The target is a pyridoxamine 5'-phosphate oxidase family protein, or possibly one domain of it, from a Nitrososphaeria archaeon. Its site combines a largely nonpolar patch of strands, a helix bearing aromatic side chains, and loops with acidic residues.

Target sequence: MELVKFSKAESEFILKNEVCRLASITPDGKPHVVPICYIYHDGFFYMVTDLGTAKLRNIKNNPEVSVLIDTYKPNKAVLMWGRADVLTEGEEFKEISNLFFKRFYWARMDRWDEGEAALIKFKPVKKVSWGLK

Starting design, a 76-residue minibinder: DIERLMDRYPLTGADRAAVRVAHEDIARQLAAFFSQGEDGHFALYLMDRLYGPTMRAHPELTREIIRLERERLARQ

Modelled complex:
């Protein structure tokens, strides 16, 4: 699958925002959608979540997800489809965790080590947007 | 026990009351999100938006309250 390319307006919007809506599929085929913080880094979206959450079980069972970043005054959005991987250890896990600690105060107050949290690594392969150039 | 933990810090009067309210709500929101199978990290993102100045004024107390609450919830 080809990697998506974001326009300048889309990239600025992605970098300005901190929260997305993460959609995943339950084991019995139902939709699940939750808000979650993200970092966009090197073409991937990373989201941290506690172990044992429904979203993590869903993604381990079916890695197809959708991600929406939006605002509502003004009405702007980037909607993405793709696959997600789960990281719990290793160099990439540590590197991205440090980016969260650098970026977010709430993360610095709740630091996690390998095996204490999961990083969802989302690779967008299709996108649409509105309210952006 | 938030009160016992707060006793280890130099908090007095109205400042102590404000710190108590903020940190009790942080603990409550962690517990609420956890009990619903929701993500504690997002709960803390929301608490930072509400109580950010208080959390930043007492960072060690904040870290201890969060760690204590997560340990308590892990035992359930």
């Amino acid at each position: 699958m080809e990697l998506v390319k974001f326009s300048k307006a889309e990239s600025e919007f992605i970098l300005k925002n901190e929260v997305c809506r993460l959609a995943s599929i339950t084991p019995d085929g139902k939709p699940h959608v939750v808000p979650i913080c993200y970092i966009y880094h090197d073409g991937f979206f990373y989201m941290v979540t506690d172990l044992g959450t429904a979203k993590l079980r869903n993604i381990k069972n079916n890695p197809e997800v959708s991600v929406l970043i939006d605002t509502y005054k003004p009405n702007k959005a980037v909607l993405m489809w793709g696959r997600a991987d789960v990281l719990t250890e290793g160099e990439e896990f540590k590197e991205i965790s440090n980016l969260f600690f650098k970026r977010f105060y709430w993360a610095r107050m709740d630091r996690w080590d390998e095996g204490e949290a999961a990083l969802i690594k989302f690779k967008p392969v299709k996108k649409v947007s509105w309210g952006l150039k | 026990d938030i009160e016992r933990l707060m006793d280890r810090y130099p908090l007095t009067g109205a400042d102590r009351a404000a710190v108590r309210v903020a940190h009790e709500d942080i603990a409550r929101q962690l517990a609420a999100f956890f009990s619903q199978g929701e993500d504690g990290h997002f709960a803390l993102y929301l608490m930072d938006r509400l109580y950010g100045p208080t959390m930043r004024a007492h960072p060690e107390l904040t870290r201890e309250i969060i760690r204590l609450e997560r340990e308590r919830l892990a035992r359930q």

All structures here are predictions, and every effect on binding is judged from how a modelled interface scores, with nothing measured. Substitutions are always in the binder, and each mutant is built on and compared with the current lead, initially the starting design.

The first mutant combines L44→I and D48→E in the binder's third helix, where L44 rests on the target's D110 and D48 on its Y105. Computed binding goes up, and this becomes the current lead. Both new side chains also reach the target's W106, and E48 hydrogen bonds to its backbone. Glutamate's extra length probably allows that bond, though either substitution could account for the gain.

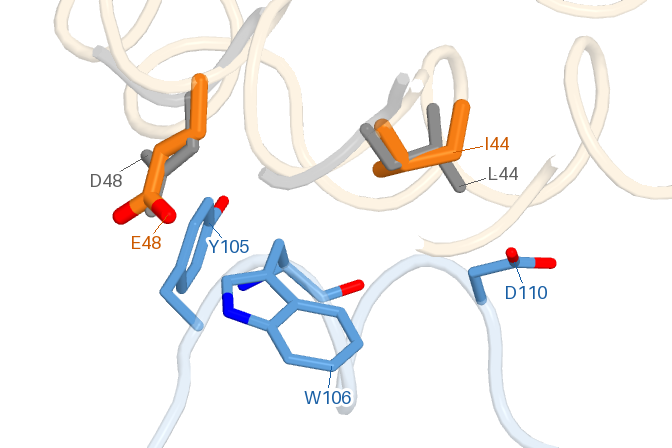
L44→I and D48→E beside the target's Y105, W106 and D110, with old side chains gray, new ones orange and target residues blue. In every panel, a dashed line is a polar contact in that particular model; the text counts only contacts that most of the models share.

Next, I44→L gives up the isoleucine against the target's W106 and D110, while Y45→R replaces a ring lying on its E18, V19, C37 and W106. The mutant scores far below the lead, and no reliable pose emerges. Leucine was tolerated in the starting design, so suspicion falls on putting a charge against a mostly nonpolar surface.

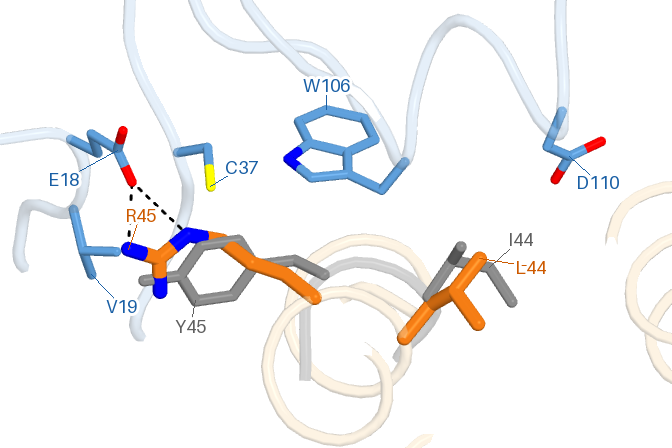
I44→L and Y45→R with the target's E18, V19, C37, W106 and D110.

F42→P removes a ring from the target's V19, P35, I36 and C37, and R56→A removes a side chain touching its Y105. The pair is predicted to weaken binding sharply, leaving the binder's placement uncertain. Both shed contact surface, and proline may also disturb the helix.

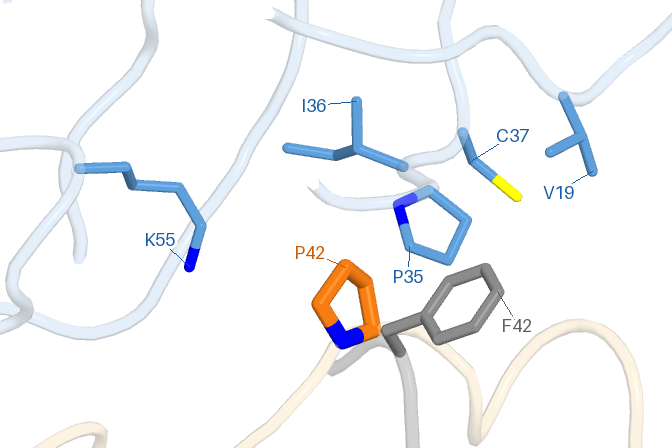
F42→P near the target's V19, P35, I36, C37 and K55.

D39→V, H41→N and F42→L come together. D39 hydrogen bonds to the backbone of the target's D50, H41 lies among its V48, T49, D50 and W112, and F42 covers the strand patch. Computed binding drops steeply. With no dependable pose, the blame cannot be divided among these neighboring positions.

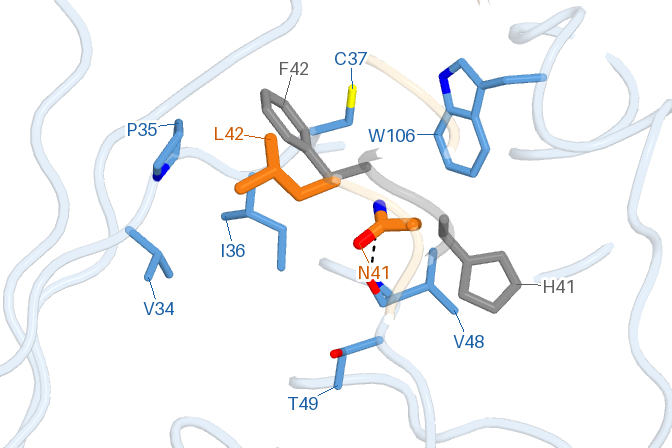
H41→N and F42→L among the target's V34, P35, I36, C37, V48, T49 and W106.

F42→L is then paired with R70→Y, exchanging the ring on the strand patch and an arginine that forms salt bridges with the target's D50 and D110. The modelled interface deteriorates badly, and the binder finds no convincing position. Leucine offers less surface, and tyrosine cannot balance the acids; either could matter.

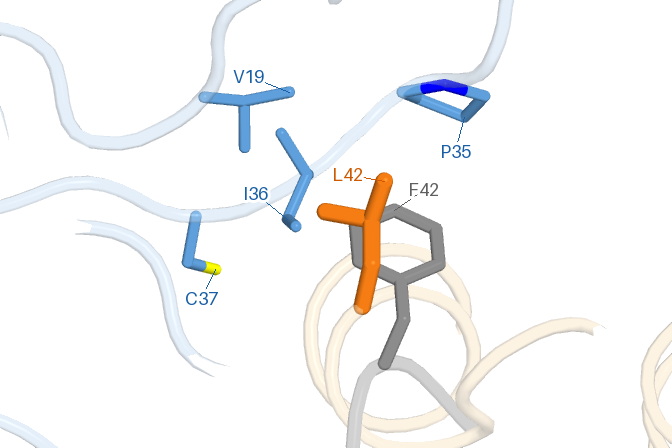
F42→L facing the target's V19, P35, I36 and C37.

A43→V alters a residue with no lasting target contact, and T62→I alters one in the fourth helix that touches the target's M109. This mutant scores above the lead and replaces it. I62 still meets M109, plausibly a better match for that nonpolar side chain, while V43 makes no steady contact. In the binder's loop, G37 gains a backbone hydrogen bond with the target's A54, and E38 engages its H32 and K55. Neither substitution is tested alone.

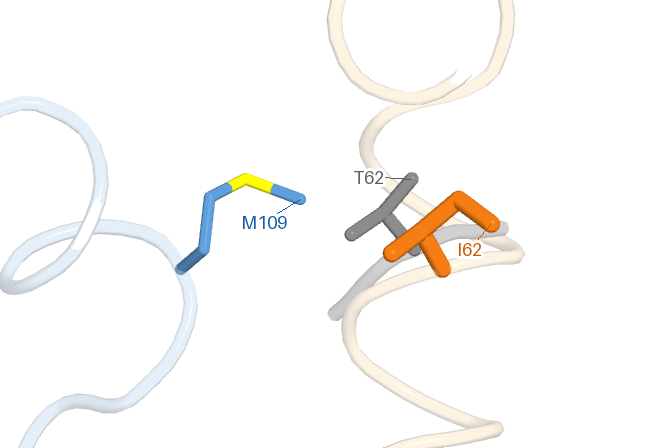
T62→I beside the target's M109.

E38→Q changes the glutamate now bonded to the target's H32 and K55, and Y45→W enlarges the ring on its V19, C37 and W106. Computed binding goes down. Q38 only grazes the target. W45 keeps the tyrosine's contacts and hydrogen bonds to the target's E18, but the binder's F42 loses I36 and C37, perhaps because the larger ring crowds it.

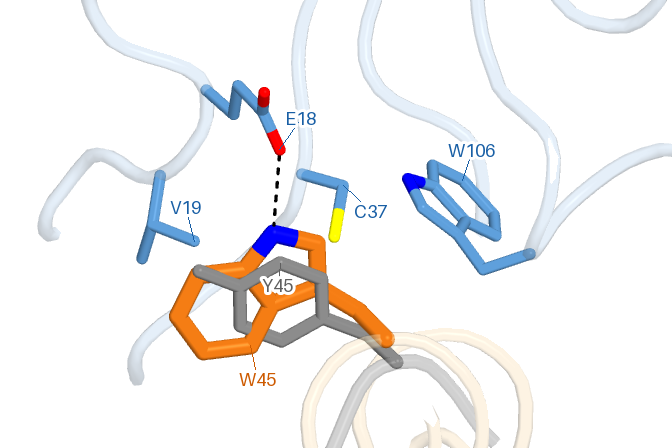
Y45→W with the target's E18, V19, C37 and W106.

Y45→W, at the same patch, is next combined with R49→E, where the arginine just brushes the target's E18. The combination is predicted to weaken binding. W45 holds the same partners, E49 has no persistent contact, and the binder's H41 loses its hydrogen bonds to the target's D50 and D110. Tryptophan may fit less well, or the new acid may be unwelcome near E18.

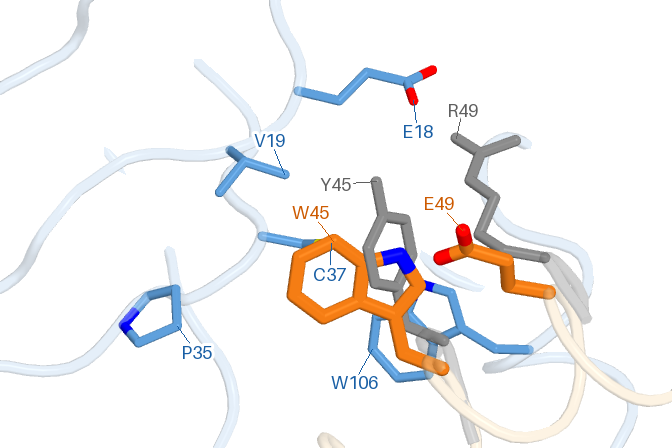
Y45→W and R49→E near the target's E18, V19, P35, C37 and W106.

F42→L on the strand patch now accompanies P59→H, at a proline touching the target's M109. Computed binding falls a long way. H59 adds a hydrogen bond to the target's Y105, but L42 retains only P35, and the binder's E48 lets go of W106. Leucine appears too small to cover the patch.

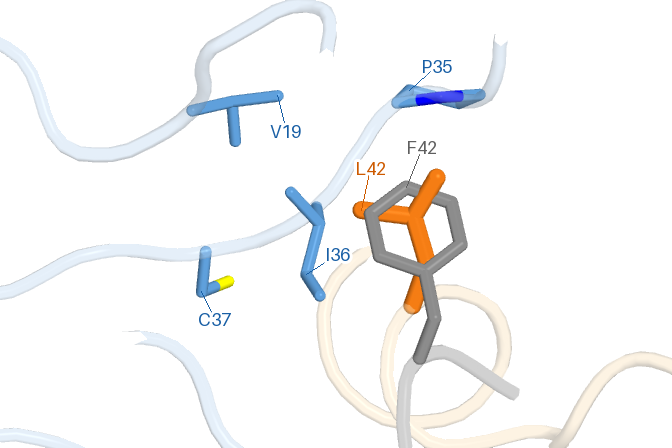
F42→L over the target's V19, P35, I36 and C37.

F42→G strips the side chain from that patch, and Y45→F removes the hydroxyl from the ring against the target's V19, C37 and W106. The result scores far below the lead, without a trustworthy pose. Glycine is the likelier cause, since it leaves a gap and favors helices poorly.

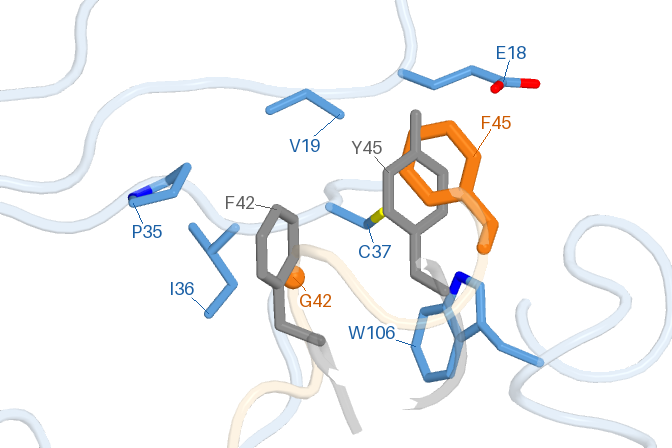
F42→G and Y45→F with the target's E18, V19, P35, I36, C37 and W106.

E48→R reverses the charge of the residue that touches the target's Y105 and bonds to its W106 backbone, while R56→A trims another partner of Y105. The modelled interface deteriorates severely, and no pose is clearly supported. Losing both original side chains may undo the grip on the target's aromatic helix.

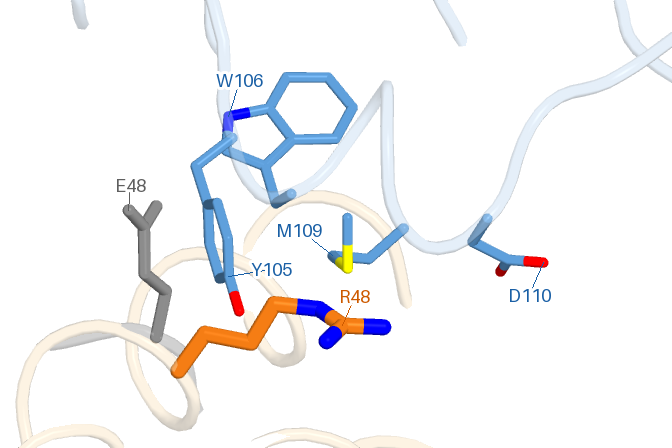
E48→R near the target's Y105, W106, M109 and D110.

M6→I and A22→L change residues without steady target contacts, and F42→W enlarges the ring on the target's V19, P35, I36 and C37. The modelled interface improves, making this the current lead. W42 covers V19, P35 and I36, and the binder's Y45 gains a hydrogen bond to the target's E18, although E38 loses its salt bridge. The broader ring may fill the patch better, but I6 and L22, still clear of the target, could help through the binder's fold.

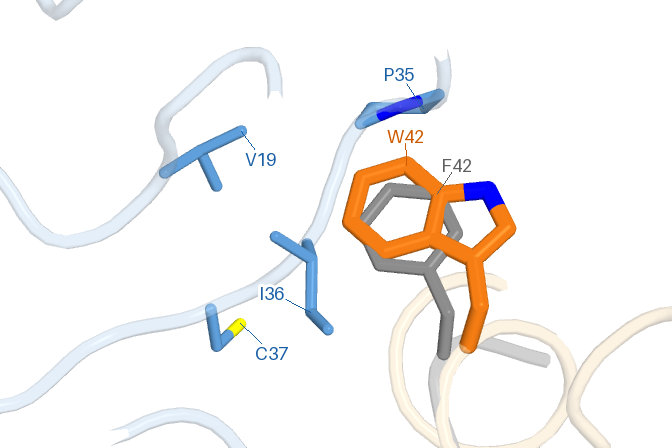
F42→W against the target's V19, P35, I36 and C37.

G37→S adds a side chain where the binder's backbone bonds to the target's A54, and R70→Q removes the charge paired with its D50 and D110. These are predicted to weaken binding greatly. S37 keeps the backbone bond and also touches the target's T53, whereas Q70 makes only a hydrogen bond to D110. The lost salt bridges are a plausible cause, and the binder's E48 also slips off W106.

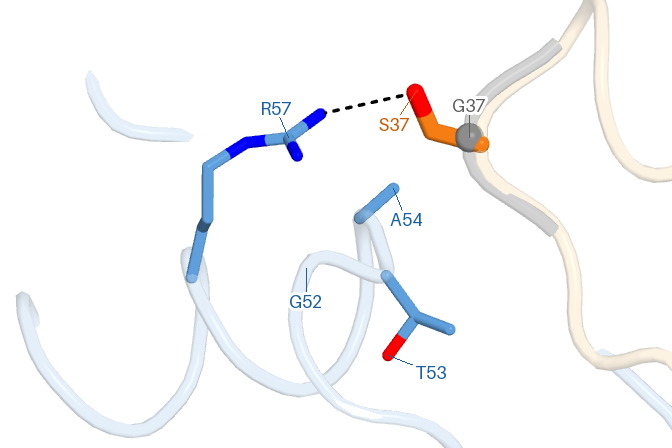
G37→S beside the target's G52, T53, A54 and R57.

E38→Q alters the partner of the target's H32, and Y45→R replaces the ring that bonds to its E18 and lies on V19, C37 and W106. The mutant scores below the lead. Q38 loses H32, and R45 keeps C37 and W106 but not E18 or V19. Arginine seems an incomplete substitute for the flat ring.

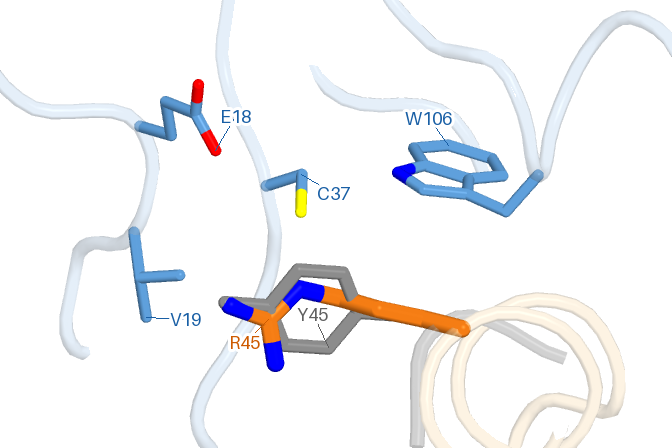
Y45→R with the target's E18, V19, C37 and W106.

M55→V shortens a residue that rests on the target's Y105 and M109 and bonds to Y105 through its backbone; R63→F changes another partner of M109. Computed binding goes down substantially. F63 spreads over Y105, W106 and M109, but V55 loses M109 and the backbone bond. Farther off, the binder's G40 loses its bond to the target's D50, suggesting that the whole binder shifts.

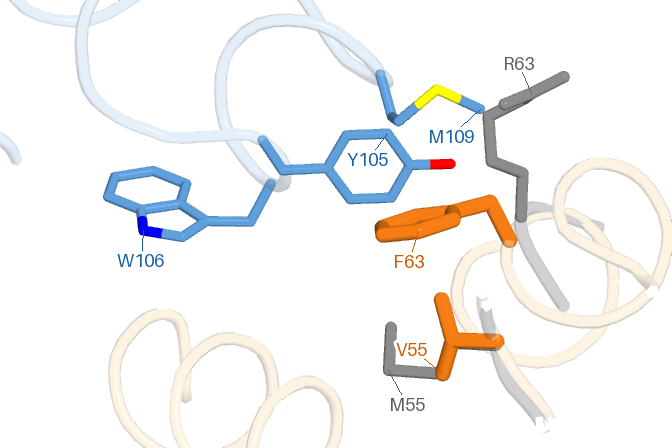
M55→V and R63→F near the target's Y105, W106 and M109, with the old binder laid onto the new pose.

F34→Y adds a hydroxyl to a ring that skims the target's D50, and D39→E lengthens the acid that touches its T49 and bonds to the D50 backbone. The mutant scores far below the lead. Y34 remains marginal, while E39 touches T49, D50 and T53 but loses the hydrogen bond. It may keep the repulsion from D50 without the compensating bond, though contacts gained elsewhere leave the size of the drop unexplained.

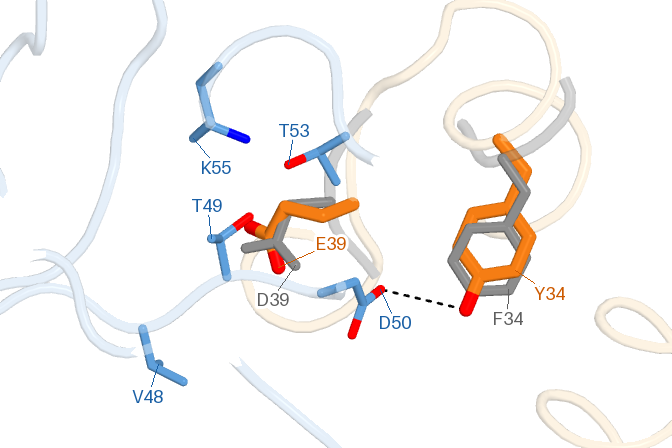
F34→Y and D39→E near the target's V48, T49, D50, T53 and K55.

The best design carries M6→I, A22→L, F42→W, A43→V, L44→I, D48→E and T62→I. It scores far above the start, with a confidently predicted interface.

Final sequence: DIERLIDRYPLTGADRAAVRVLHEDIARQLAAFFSQGEDGHWVIYLMERLYGPTMRAHPELIREIIRLERERLARQ

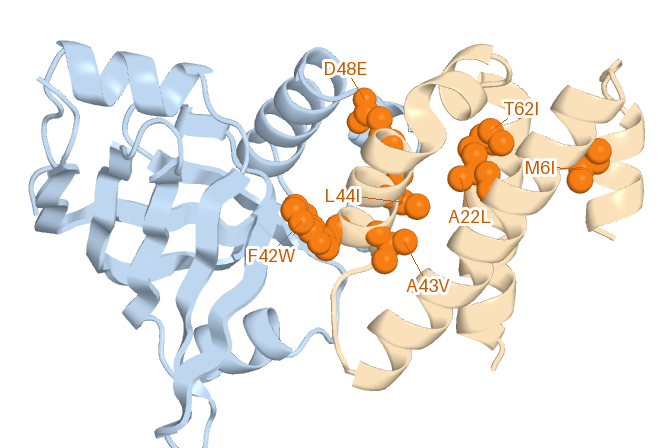
The final complex, with the target pale blue, the binder pale orange and side chains that differ from the start as orange spheres.

Because substitutions always came in groups, the preferences at single positions are inferences. The predictions favor a large aromatic residue at binder position 42 over the target's V19, P35 and I36, with tyrosine at 45 between its E18 and W106. Along the target's aromatic helix, they favor isoleucine at 44, glutamate at 48, and methionine at 55 with arginine at 56 on Y105, plus nonpolar packing from 62 and 66 on M109. Around the target's D50 and D110, they favor histidine at 41 and a positive charge at 70, with the binder's G37, E38, D39 and G40 supplying hydrogen bonds nearby. They argue against shrinking 42, putting arginine or tryptophan at 45, reversing the charge at 48, neutralizing 38 or 70, and lengthening 39.